Designing a nanobody against a Thiomicrorhabdus Rieske protein

The target is a Rieske 2Fe-2S domain-containing protein from Thiomicrorhabdus, possibly just one domain of it. The binding site consists largely of loops, with some strand residues and a stretch of helix.

Target sequence: MNRRELLKACGMGVAASFVPQFLVHASEIAFPKSLLTKEDGSPLRSKDIQVKTEYQFPYPYKSTPCFLIDMGAPLKQAELSEENGSKYKWLGGSGPHQSVVAFLAICPHQLQYPNKNFSMINFNPKHSDVAEGPGMITCCAHNSVYDPTKGGKVMKGPATNPLTAVKLEYNAAKDEYWAVALYGHDLVADFFKAYKRDLKKEYGRSGYKEMSSDKTAVVLGKSVSAMKNLC

The binder starts as this 119-residue nanobody: QVQLQESGGGLVQAGGSLRLSCAASGITAEIELIAWYRQTPGKQRERIAIIVRKSNPYYVDSVKGRFTISRDDAKNTMYLQMNSLIPEDTAVYYCNLKTVIGGEASEFWGRGTQVTVSS

Co-folded model of the target and the binder:
Amino acid sequence: MNRRELLKACGMGVAASFVPQFLVHASEIAFPKSLLTKEDGSPLRSKDIQVKTEYQFPYPYKSTPCFLIDMGAPLKQAELSEENGSKYKWLGGSGPHQSVVAFLAICPHQLQYPNKNFSMINFNPKHSDVAEGPGMITCCAHNSVYDPTKGGKVMKGPATNPLTAVKLEYNAAKDEYWAVALYGHDLVADFFKAYKRDLKKEYGRSGYKEMSSDKTAVVLGKSVSAMKNLC
Amino acid sequence: QVQLQESGGGLVQAGGSLRLSCAASGITAEIELIAWYRQTPGKQRERIAIIVRKSNPYYVDSVKGRFTISRDDAKNTMYLQMNSLIPEDTAVYYCNLKTVIGGEASEFWGRGTQVTVSS
């Protein structure tokens, strides 16, 4: 945000005139836009996304996994809070039915993520041992439960921050999904620090910090890790 | 072939302490998690403590602050230090370990050791 935008906000009142809408956008980190595609490189269309099915794609880095899930019902905006008390507005569902959500597939508690060998954080469309109900993202390392219909809000367990949200722009004329930003809890630097050695081994010395290209392929989550639900 | 053997169980008065050990042999892959479970008759086995690689230990509320999970990599041995024991801690205690080799996960269990806490 530039100085001119701040002056316009302040010009509507006294020194305490920062507008809450301004704070909502301050939690957003924009990245180069990436078109979500099928594995063959063609655009991912709404008909390609099965309801209540875990898909994954890398964004904004080649090494940062994301969930893509169609929850099958329209999802409204909601206000969420980070552990430090910072508030932000989750933007609800995307797509023609406002039902498609995307989050970093990185547990905000202690940064478990799906690697090529296994995952401890997964979407469970039906019952899971960790959650009391269906349709939750769960991390079985410490039994954290996140509700994708509520913007990745923590429902149970030791996690204190919601899942980091991926901002999707939906082009209705083309039926295209674009990943454009991360917002909410910022954990990417911590993730790189915690897993630097593992990520270098998987993606190469500098490859894990490479940005996703202008297109990123969406795959079934079960195809990413050899073992889903390690615990 | 991975084998786990628990030791250190027994009878103890309430307020006392025990240290359970779990010796692991035959480990050829990196250990992704280690955990302690307990089971009372007629109930499902409960995970009470866990260490996942690259993360801090985690405990269920009923044992937090009283029990400590740890490992000694040089000896391939994991421990459960149990302090301030209460009769409700009476159970069979099991160690659990998971490894991943070539994209295949393997889970290993010890045979269990009885802990009995008398009032």

Every structure and every effect on binding here is computed rather than measured. Numbering runs sequentially along each chain and follows no antibody scheme.

At the start, the binder's CDR2 loop makes salt bridges to target Asp198 and touches target Gln110, Met120 and His142. CDR1 and CDR3 meet target Phe118 and the target's C-terminal tail.

Gain, loss or no change from Arg53→Tyr/Asn56→Asp? A predicted gain, making this the best design so far. In CDR2, Arg53 gives up its salt bridge to target Asp198, but Tyr53 hydrogen-bonds to that residue, packs against it and target Phe118, and adds a backbone hydrogen bond to target Gln112. Binder Asp56 keeps the old contacts with target Gln110, adding a hydrogen bond there and a backbone one to target His142. The richer polar network probably helps, though neither mutation can be credited alone.

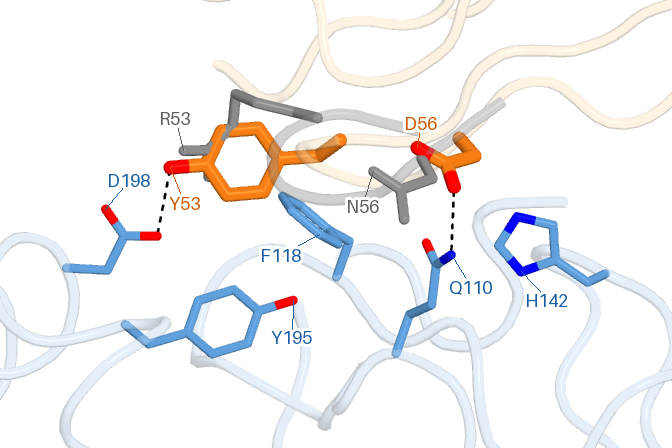
Arg53→Tyr/Asn56→Asp, with old side chains in gray, new ones in orange, and target residues including Gln110, His142 and Asp198 in blue. Throughout, dashed lines are the polar contacts of just the one model drawn; the discussion ignores those that don't recur across predictions.

Could adding Val52→Ala boost affinity for the target? Yes, binding is predicted to improve, and the mutation is carried forward. Val52 in CDR2 rests against target Met120 and Ala141, while alanine touches only Met120. The contacts do not explain the gain, but a smaller side chain may let the loop settle more comfortably.

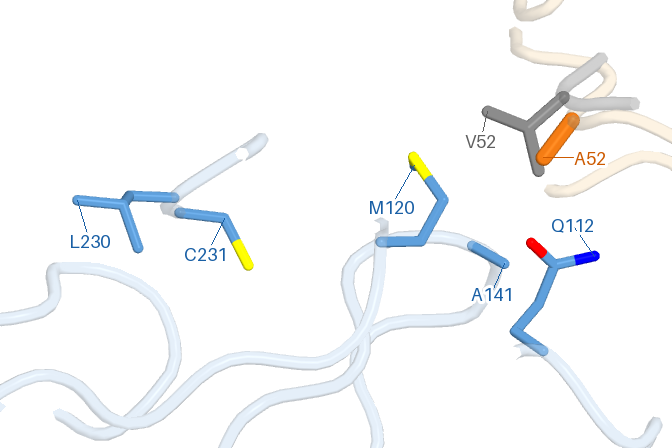
Val52→Ala near target Met120 and Ala141.

Is Leu33→Asp/Gly103→Asn worth making? Probably not, as binding is predicted to fall sharply. Leu33 in CDR1 lies against target Phe118 and Met120, and Gly103 in CDR3 grazes target Ala226. The mutant cannot be placed reliably, so any explanation is tentative: aspartate may suit that greasy patch poorly, or CDR3 may need glycine's flexibility.

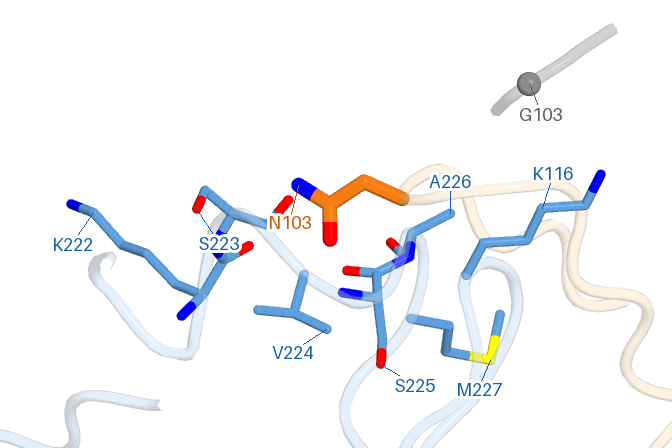
Gly103→Asn, laid onto the earlier design's pose, near target Ala226 and Met227.

Does Leu33→Asp/Lys98→Leu impair binding? Yes, severely in the prediction, and again no trustworthy pose emerges. Besides replacing the same leucine, this removes the CDR3 lysine that leans on target Met227 and hydrogen-bonds to target Asn229. Binder Asp33 is the common suspect in both losses, but it is not tested alone.

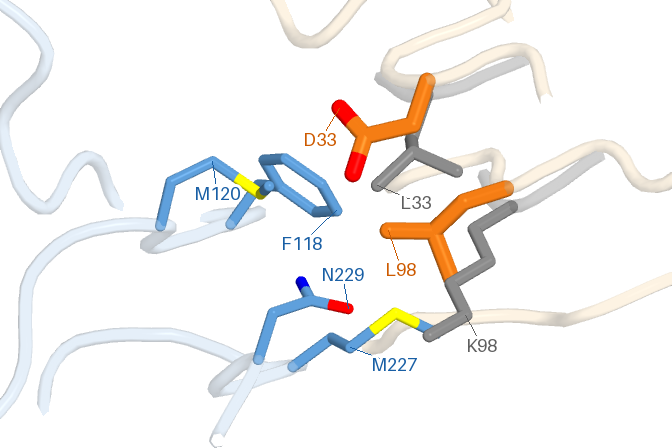
Leu33→Asp/Lys98→Leu, laid onto the earlier design's pose, near target Phe118, Met120, Met227 and Asn229.

Is Lys54→Tyr/Asp56→Phe beneficial, detrimental or neutral? Strongly detrimental, by prediction. Binder Lys54 holds the target helix through a salt bridge to Asp198, a hydrogen bond to the Ala194 backbone and packing against Tyr195. Binder Asp56 bonds to target Gln110 and His142. Bulky rings probably disrupt these polar contacts, though where the mutant sits is uncertain.

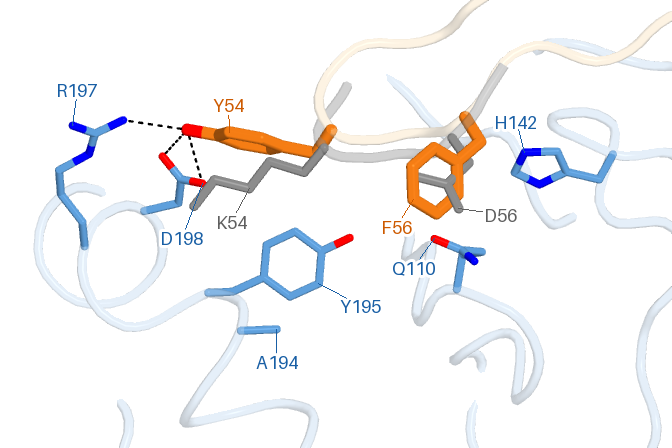
Lys54→Tyr/Asp56→Phe near target Gln110, His142, Tyr195 and Asp198.

Is binding worse or better with Leu33→Glu/Tyr53→Ser? Neither; it is predicted to stay about level, so the best design so far stands. Binder Glu33 keeps contact with target Met120 but not Phe118. Binder Ser53 keeps the backbone bond to target Gln112 but lets go of Asp198. Binder Lys98 and Val100 now meet target Phe118, which may compensate. In this pairing, at least, position 33 tolerates a charge and position 53 can do without a ring.

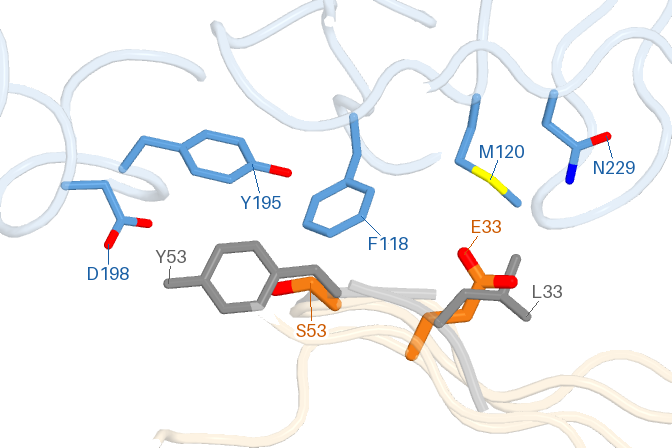
Leu33→Glu/Tyr53→Ser near target Phe118, Met120 and Asp198.

Does Glu32→Leu/Ser55→Gly bring a gain, a loss or no change? A large predicted loss. In CDR1, Leu32 still touches target Phe118 but replaces glutamate's hydrogen bond to target Asn117 with simple packing. In CDR2, Gly55 loses serine's hydrogen bond to target His142 and hardly reaches the surface. Either lost bond, or a floppier CDR2, could be responsible.

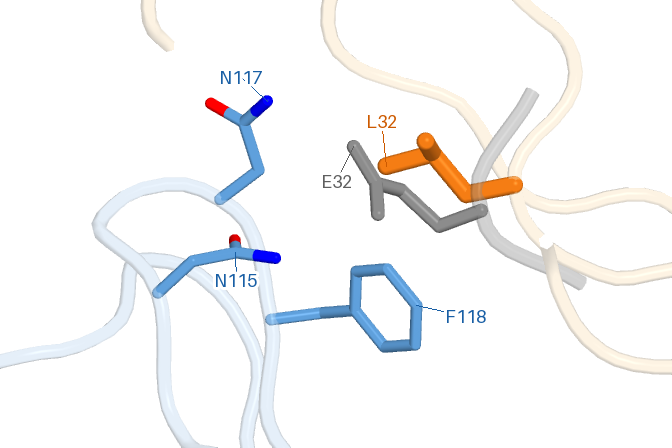
Glu32→Leu near target Asn115, Asn117 and Phe118.

Could Tyr58→Glu strengthen binding? No, it is expected to weaken it. Binder Tyr58 lies against target His142 and Asn143 and hydrogen-bonds to the latter, whereas glutamate retains only the His142 contact. A flexible, charged chain seems a poor substitute for a broad ring here.

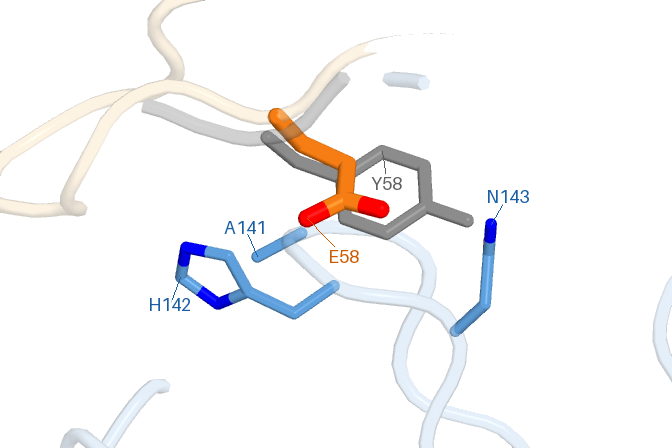
Tyr58→Glu near target Ala141, His142 and Asn143.

What about Tyr58→Phe, is it worthwhile? Not for binding; little change is expected, and tyrosine stays. Phenylalanine loses the hydrogen bond but still covers target His142 and Asn143. Together with the glutamate result, this suggests that the ring matters more than its hydroxyl.

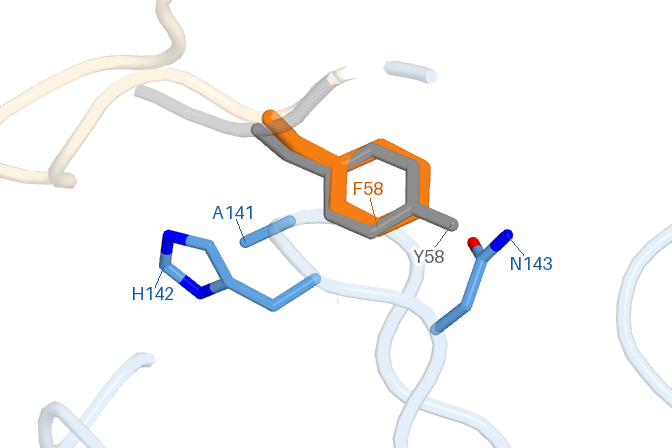
Tyr58→Phe near target Ala141, His142 and Asn143.

Does Leu33→Gly/Tyr53→Gln harm binding? Yes, a steep drop is predicted. Without a side chain, binder position 33 loses target Phe118 and Met120. Binder Gln53 touches target Phe118 but lacks tyrosine's bonds to target Gln112 and Asp198, and neighboring Lys54 loses its bond to target Ala194. Loosening CDR1 and CDR2 together may explain the size of the drop.

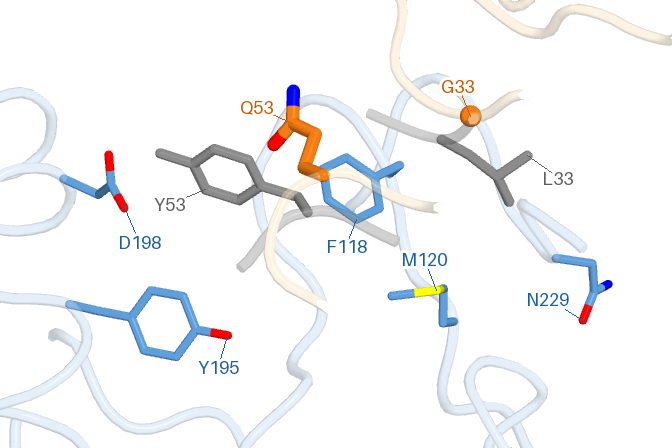
Leu33→Gly/Tyr53→Gln near target Phe118, Met120 and Asp198.

Which describes Asp56→Gly/Thr99→Leu: beneficial, detrimental or neutral? Detrimental, as modelled. Binder Gly56 preserves the backbone bonds to target Gln110 and His142 but loses aspartate's additional hydrogen bond and packing with Gln110. Position 99 in CDR3 only brushes target Met227 either way, so the missing aspartate is the likelier cause, though unproven.

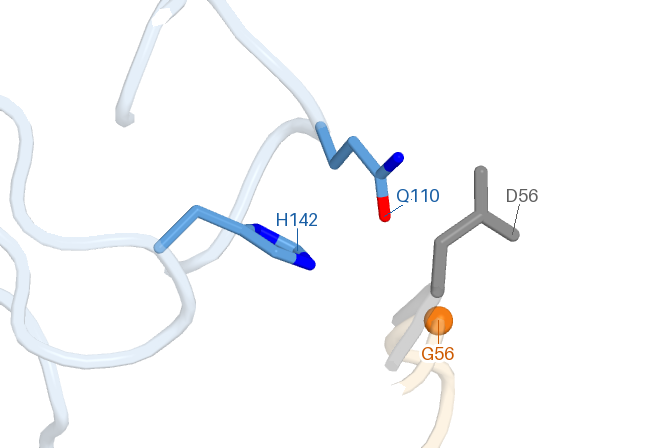
Asp56→Gly near target Gln110 and His142.

Does the binder fare worse or better with Lys54→Glu/Ser106→Thr? Far worse, in the prediction. Binder Glu54 keeps none of lysine's hold on the target helix, and adjacent Tyr53 loses target Gln112 and Asp198. Position 106 in CDR3 skims target Met227 before and after. Repulsion between the new glutamate and target Asp198 plausibly pushes this part of CDR2 away.

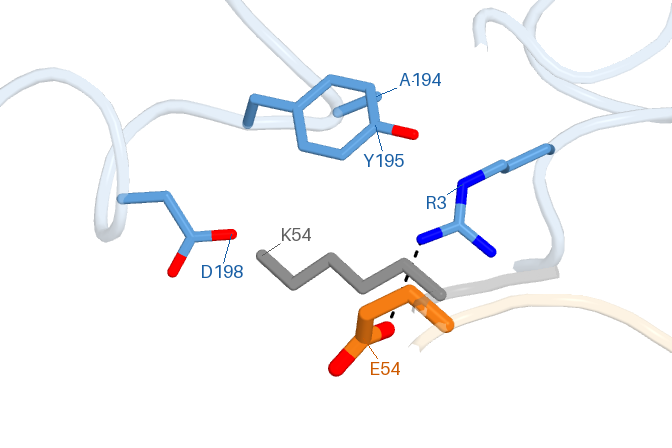
Lys54→Glu near target Ala194, Tyr195 and Asp198.

Gain, loss or no change from Tyr53→Lys/Lys54→Ser? A large computed loss. Binder Lys53 keeps the backbone bond to target Gln112 but does not engage Asp198, and binder Ser54 makes only glancing contact with target Gln112 and Tyr195. A positive charge moved one position along apparently cannot replace the original salt bridge.

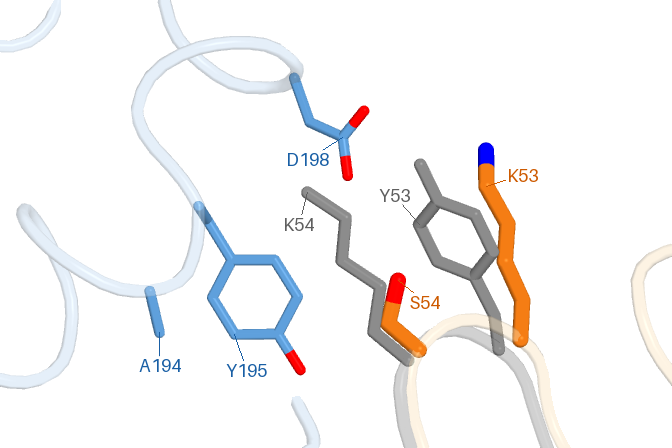
Tyr53→Lys/Lys54→Ser near target Ala194, Tyr195 and Asp198.

Could Leu33→Ile/Glu107→Lys boost binding? Yes, a gain is predicted, and this becomes the best design so far. Binder Ile33 keeps target Phe118 while releasing Met120. In CDR3, Lys107 rests against target Met227, whereas glutamate had no lasting contact. Binder Ala52, Lys98 and Ala105 also pick up target Ala141, Phe118 and Asn117, respectively. The benefit may come from this wider packing, and either mutation could drive it.

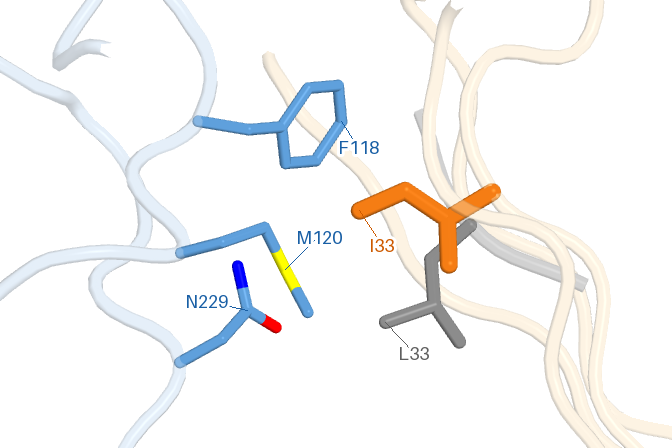
Leu33→Ile near target Phe118, Met120 and Asn229.

Is Tyr53→Phe/Gly103→Ser worth adding? Probably not; predicted binding falls a long way. Binder Phe53 keeps its backbone bond to target Gln112 but leaves target Tyr195 and Asp198 for Phe118, having no hydroxyl to offer the aspartate. Binder position 103 stays at the fringe. The lost hydrogen bond may matter, yet the Ser53 design held level without it, so losing glycine's backbone freedom in CDR3 may also contribute.

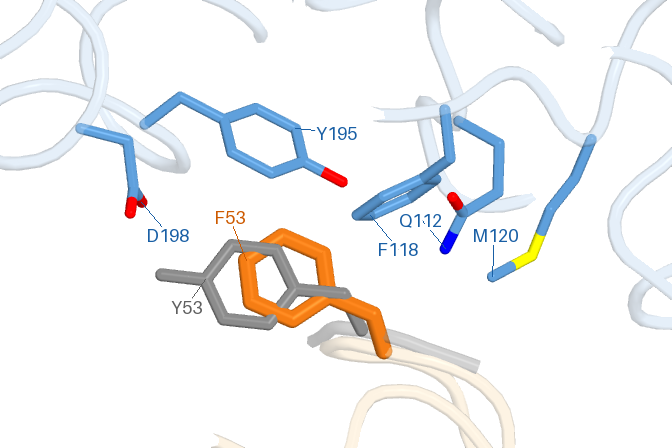
Tyr53→Phe near target Gln112, Phe118, Tyr195 and Asp198.

Does Glu32→Leu on its own impair binding? Yes, predicted binding is weaker. Binder Leu32 keeps target Phe118 and adds Leu230, but neighboring Ile33 shifts off Phe118 toward target Met120 and the tail. Binder Lys54 loses its salt bridge to target Asp198, and binder Tyr58 its hydrogen bond to target Asn143. The extra hydrophobic contact appears to shift the binder at the expense of polar contacts elsewhere.

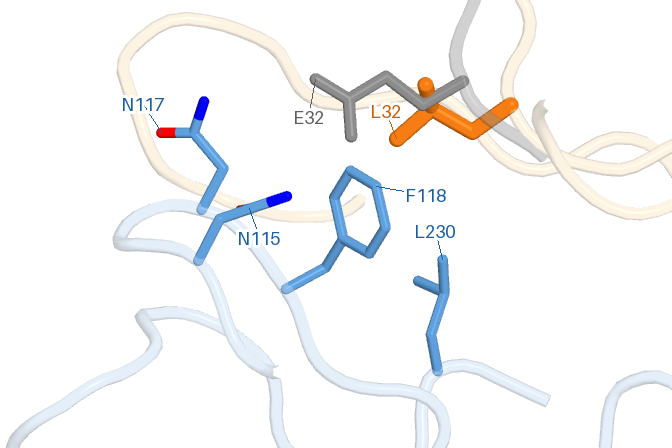
Glu32→Leu near target Asn117, Phe118 and Leu230.

The best design overall carries Leu33→Ile/Val52→Ala/Arg53→Tyr/Asn56→Asp/Glu107→Lys. It is predicted to bind far better than the starting nanobody, with a confidently modelled interface.

Its sequence: QVQLQESGGGLVQAGGSLRLSCAASGITAEIEIIAWYRQTPGKQRERIAIIAYKSDPYYVDSVKGRFTISRDDAKNTMYLQMNSLIPEDTAVYYCNLKTVIGGEASKFWGRGTQVTVSS

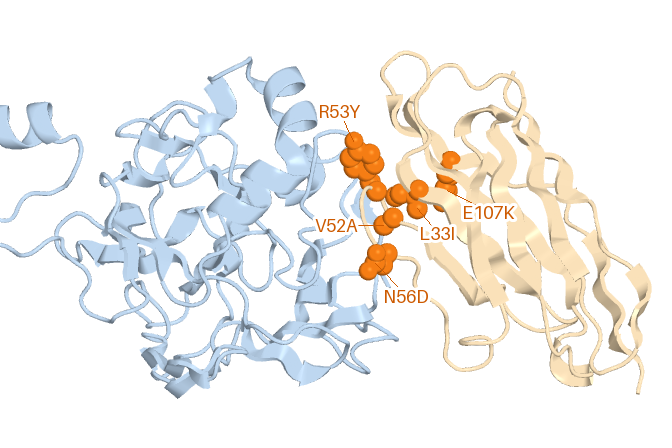
The whole final complex, with the target in pale blue, the binder in pale orange and side chains that differ from the start as orange spheres.

What does this target want from a binder? The predictions favor an interface anchored by CDR2. That means a small alanine at 52 against target Met120 and Ala141, tyrosine at 53 and lysine at 54 facing target Tyr195 and Asp198, aspartate at 56 bonding to target Gln110, and an aromatic ring at 58 over target His142 and Asn143. Around that core, they favor binder Glu32 and Ile33 beside target Phe118, and binder Lys98 and Lys107 along target Met227.

The predictions argue against leucine at binder position 32 and glutamate at 58. With less certainty, because the mutations come in pairs, they also disfavor replacing binder Lys54 or Gly103, putting aspartate or glycine at 33, and removing the polar side chains at 55 and 56.